Client: A phenylalanine sits amid the hydrophobic side chains of the site on my target, an archaeal PIN domain-containing protein. What suits that surface?

The target sequence: MKVLIESSAIIEYLKGNAKVKEIISNSEDFYVSTLTIFEVLLGKVEENKILDFLSAFNVIGLNKKDSIIASRIYKRLRDKGKLIGYFDILISAQAINRDLTLVTKDTDFLKVADEFNELKVALIT

The starting minibinder: QPPREKTPEELREIARATKGMTPREKRKREEYDDVYDQLGLSPSNKPRSPEEKAAGQAELDALTAFLKRKLNQ

Consultant: That is target F53, covered by the binder's third helix, while the second helix reaches toward an acidic patch. Every effect on binding here is a computed judgment of a predicted structure, with nothing measured.

Client: Take R to F at position 29 with K to S at position 70. Binder R29 touches target L42 and G43; K70 touches target I24, S25, S27 and F30.

Consultant: The variant ties by the score, so the start remains the parent sequence. F29 lies against target L42, G43 and K44, while S70 keeps only F30. A gain could be masking a loss.

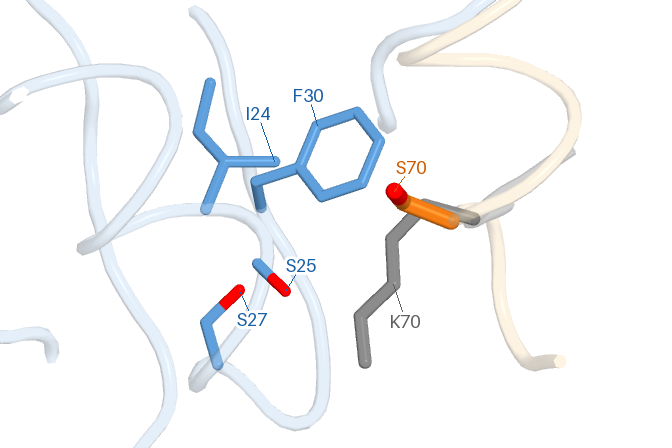
K to S at position 70, with the old side chain gray, the new one orange, and target I24, S25, S27 and F30 blue. Here and below, any dashes link polar atoms that lie close in one sampled model; the discussion ignores those that don't recur across predictions.

Client: And D to Q at position 33? The aspartate hydrogen-bonds to the backbone of target K44.

Consultant: It comes out level in the prediction. Glutamine keeps that bond and adds packing on K44, so the charge seems dispensable.

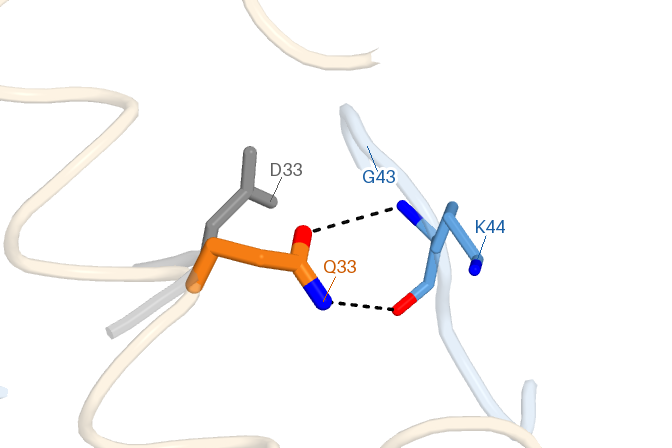
D to Q at position 33, beside target G43 and K44.

Client: What about L to R at position 60, where the third helix rests on target K49 and F53?

Consultant: It underperforms badly in silico, with no reliable bound arrangement. A positive charge probably sits poorly between a lysine and an aromatic ring.

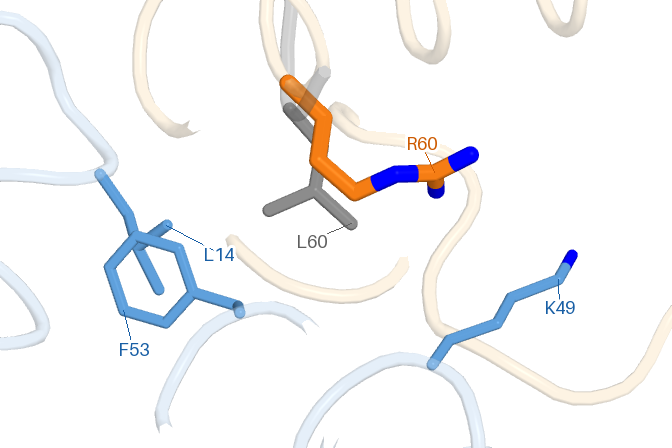
L to R at position 60, near target L14, K49 and F53.

Client: One turn along, L to F at position 63? That leucine touches target Y13 and L14.

Consultant: This falls far behind in the prediction, and the binder cannot be placed with confidence. The rigid ring may be too bulky.

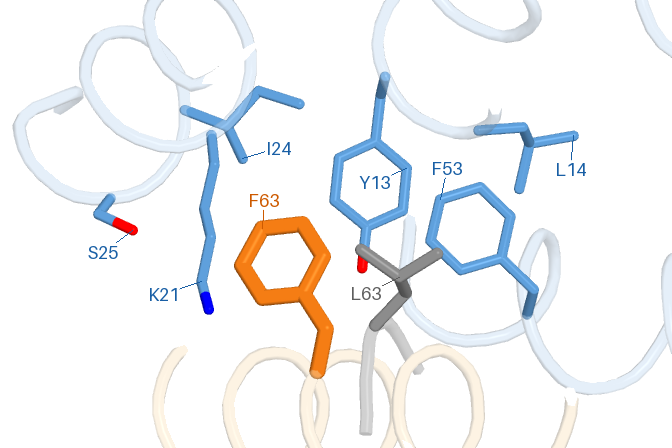
L to F at position 63, near target Y13, L14 and F53.

Client: Consider Y to N at position 32 with L to Y at position 60. Binder Y32 hydrogen-bonds to target S7 and touches I10, I11, E39 and V40; L60 meets target K49 and F53.

Consultant: By the score, little changes. N32 retains only target I11, while Y60 contacts target L14, F53 and the K49 backbone. The new ring may compensate for the lost one.

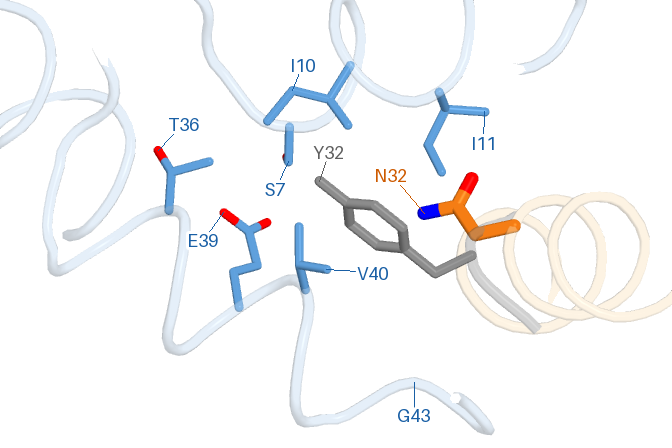
Y to N at position 32, among target S7, I10, I11, E39 and V40.

Client: How about L to Y at position 39, where the second helix leans on target L14?

Consultant: It is far inferior by the score. No trustworthy complex emerges, so crowding by the larger, more polar tyrosine is only a guess.

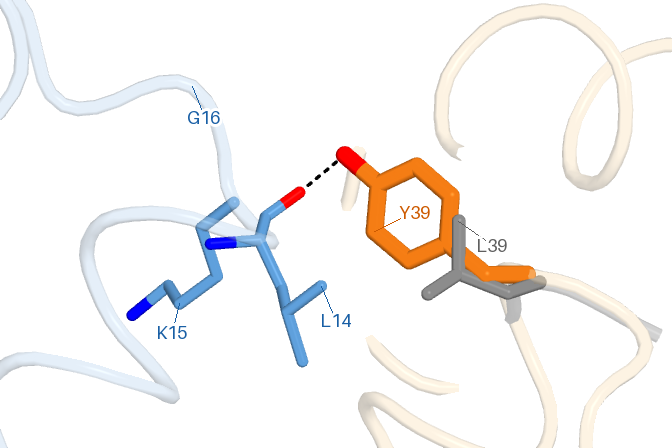
L to Y at position 39, beside target L14, K15 and G16.

Client: And L to F at position 67? This leucine nestles among target Y13, I24, F30, F53, A56 and F57.

Consultant: The variant comes out far behind in the prediction, its placement uncertain. Such an enclosed pocket probably fits leucine too closely to admit a ring.

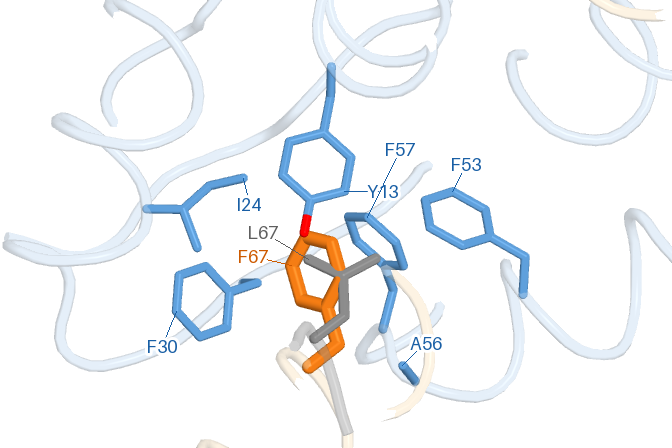
L to F at position 67, among target Y13, I24, F30, F53 and F57.

Client: In the binder's loop, P to Q at position 43? Proline touches target K44 and V45.

Consultant: It matches the parent sequence in silico. Glutamine adds hydrogen bonds to their backbone and reaches target E46, but binder S42 loses its bond to K44, perhaps cancelling the benefit.

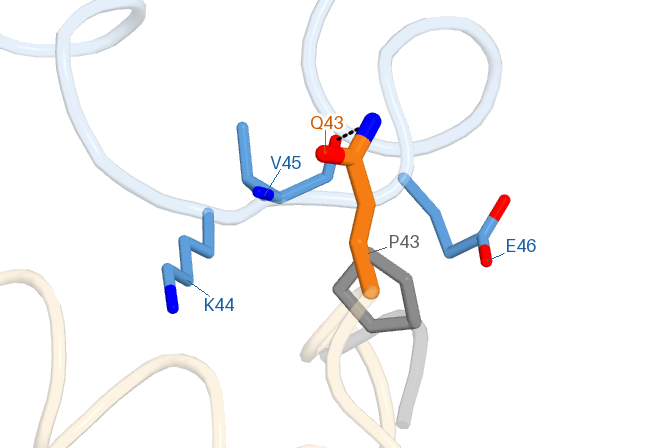
P to Q at position 43, along target K44, V45 and E46.

Client: What of L to M at position 63, the leucine against target Y13 and L14?

Consultant: The prediction is a draw. Methionine preserves both contacts, suggesting that a flexible chain fits where phenylalanine's ring does not.

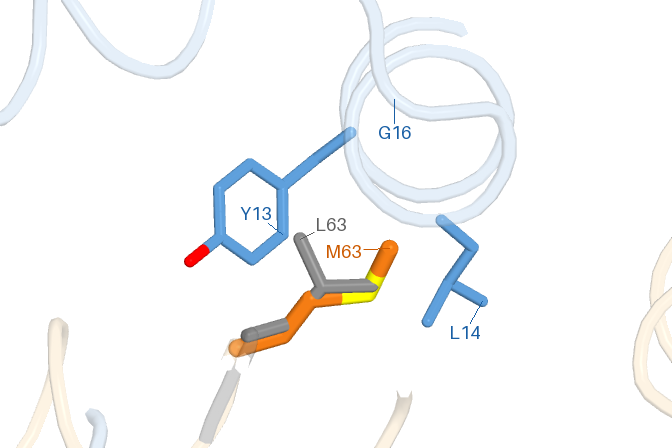
L to M at position 63, beside target Y13 and L14.

Client: Suppose L to A at position 39 comes with E to L at position 59. Binder L39 touches target L14; E59 has no stable partner on the target.

Consultant: The pair underperforms in silico. A39 hardly reaches target L14, and L59 makes no lasting contact either. Lost packing is plausible, though neither substitution is isolated.

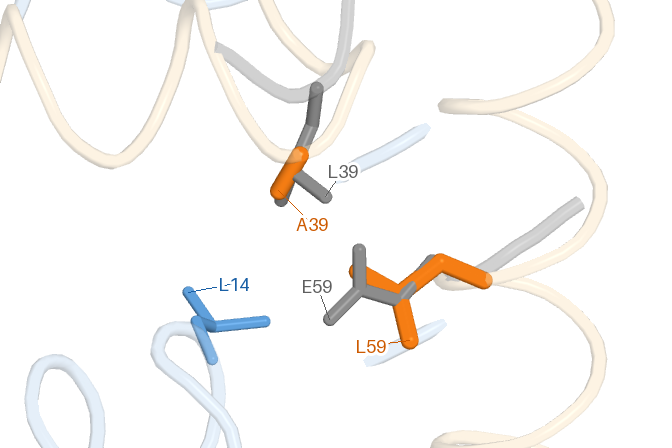
L to A at position 39 and E to L at position 59, with target L14.

Client: And K to N at position 68? The lysine forms a salt bridge with target D52 and touches A56.

Consultant: They are about even by the score. Asparagine loses the bridge and only grazes A56, so that charge pair appears to contribute little.

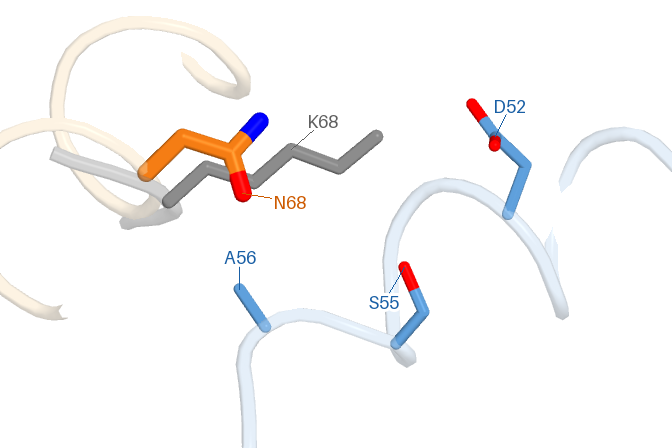
K to N at position 68, near target D52, S55 and A56.

Client: What about R to K at position 24? From the second helix, arginine bridges to target D88, D106 and D108.

Consultant: This comes out ahead in the prediction and becomes the parent sequence. Lysine keeps those salt bridges, while binder K28 gains packing on target E39, and binder D33 on target K44. Its compact charged tip may suit the acidic cluster better.

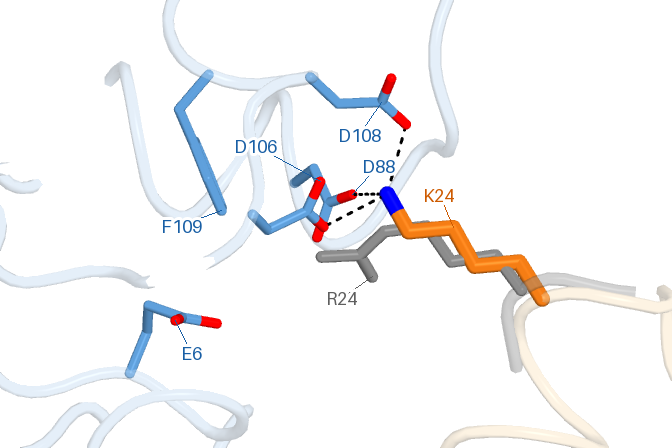
R to K at position 24, facing target D88, D106 and D108.

Client: Then R to Y at position 29? Arginine lies on target L42 and G43, hydrogen-bonding to the L42 backbone.

Consultant: It outperforms in silico and is carried forward alongside K24. Tyrosine keeps the packing without the hydrogen bond. A flat ring may suit the surface at glycine; if so, serine at binder position 70 may offset a similar benefit in the phenylalanine variant.

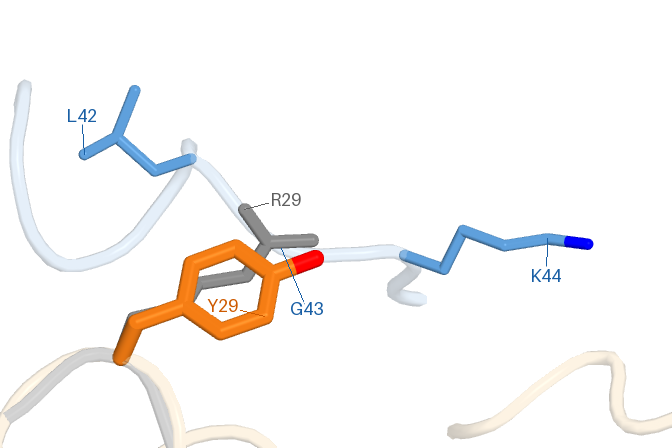
R to Y at position 29, beside target L42, G43 and K44.

Client: How does P to I at position 43 fare? In this parent sequence, proline touches target K44.

Consultant: Neither leads in the prediction. Isoleucine adds a backbone hydrogen bond with K44 and contacts target V45 and E46. As with glutamine, extra loop contacts seem to bring little.

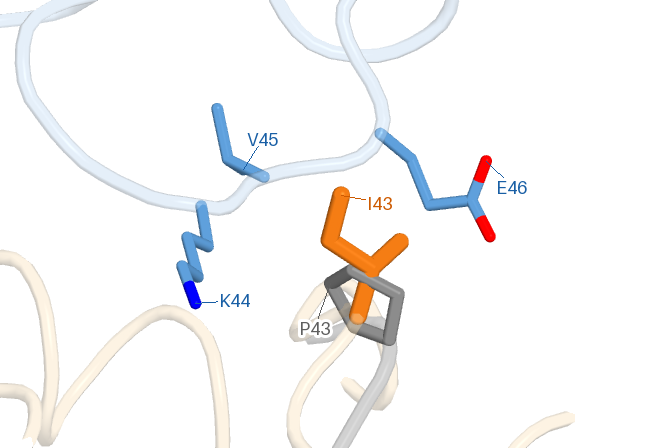
P to I at position 43, along target K44, V45 and E46.

Client: Take L to F at position 60 with L to R at position 71. Binder L60 touches target K49 and F53; L71 touches target F30 and A56.

Consultant: The variant is superior by the score, and both substitutions enter the parent sequence. F60 extends its packing to target L14 and I50. R71 stays on target F30 and hydrogen-bonds to N58 and the backbones of A56 and F57. Fuller packing, new hydrogen bonds or both could be responsible.

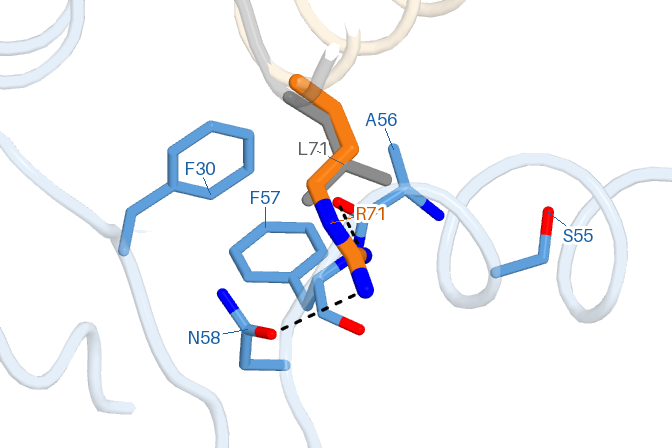
L to R at position 71, near target F30, A56, F57 and N58.

Client: And K to R at position 28 with S to G at position 44? Binder K28 touches target S7 and bridges to E39; binder S44 only brushes target K44.

Consultant: The result is a tie in silico, so neither is kept. R28 bridges to target E6 instead and lies against S7 and S8, while G44 has no persistent contact. It looks like an even exchange of acidic partners.

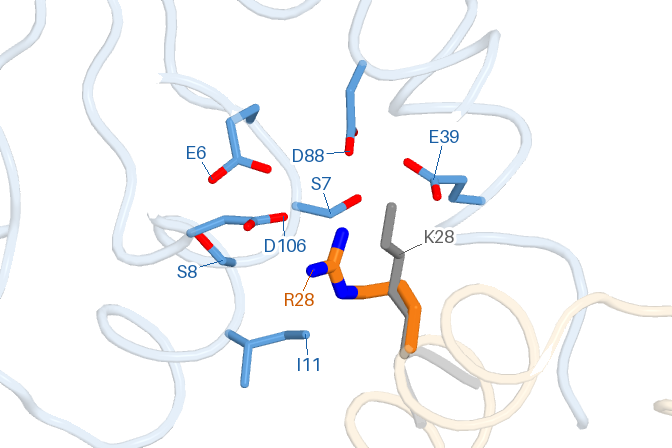
K to R at position 28, near target E6, S7, S8 and E39.

Client: What about V to W at position 35, where the second helix meets target L14 and K15?

Consultant: It comes out behind in the prediction. Tryptophan keeps K15 but loses L14, and binder Y32 loses packing on target S7 and E39. Its bulk probably disturbs the helix's seating.

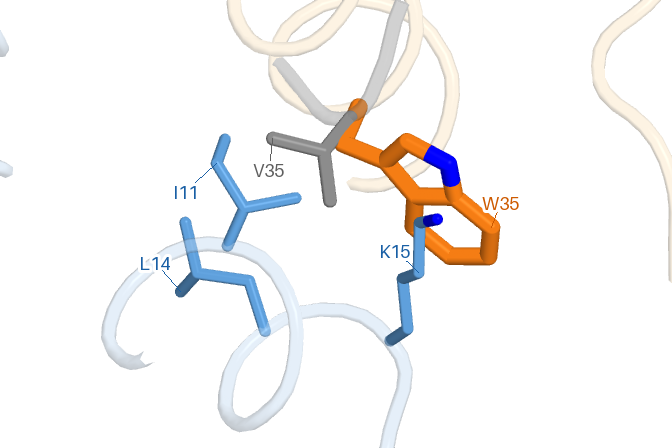
V to W at position 35, beside target I11, L14 and K15.

Client: Which design ranks highest overall?

Consultant: The one carrying K24, Y29, F60 and R71, which is far ahead of the start in the prediction and has a confidently modelled interface: QPPREKTPEELREIARATKGMTPKEKRKYEEYDDVYDQLGLSPSNKPRSPEEKAAGQAEFDALTAFLKRKRNQ

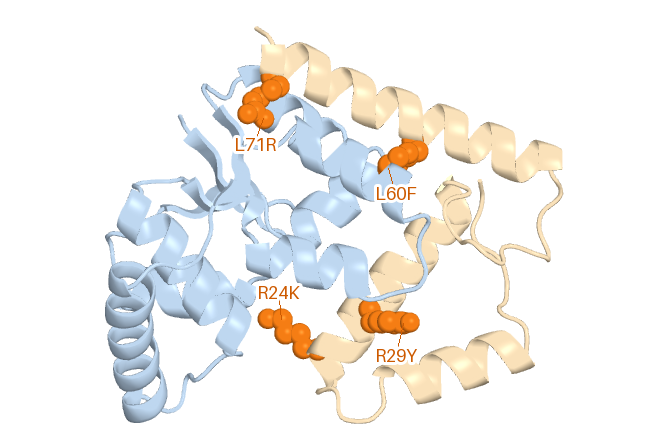
The final complex, with the target pale blue, the binder pale orange and side chains that differ from the start as orange spheres.

Client: So what does this target want from a binder?

Consultant: The predictions favor closely fitted hydrophobic side chains over target Y13, L14 and F53: leucine at binder positions 39 and 67, leucine or methionine at 63, and valine at 35. Around that core they favor lysine at 24 for the target's aspartates and tyrosine at 29, plus phenylalanine at 60 and arginine at 71, supported only as a pair. Binder positions 33, 43 and 68 look tolerant. Avoid large rings at 35, 39, 63 and 67, a positive charge at 60, and probably a very small side chain at 39.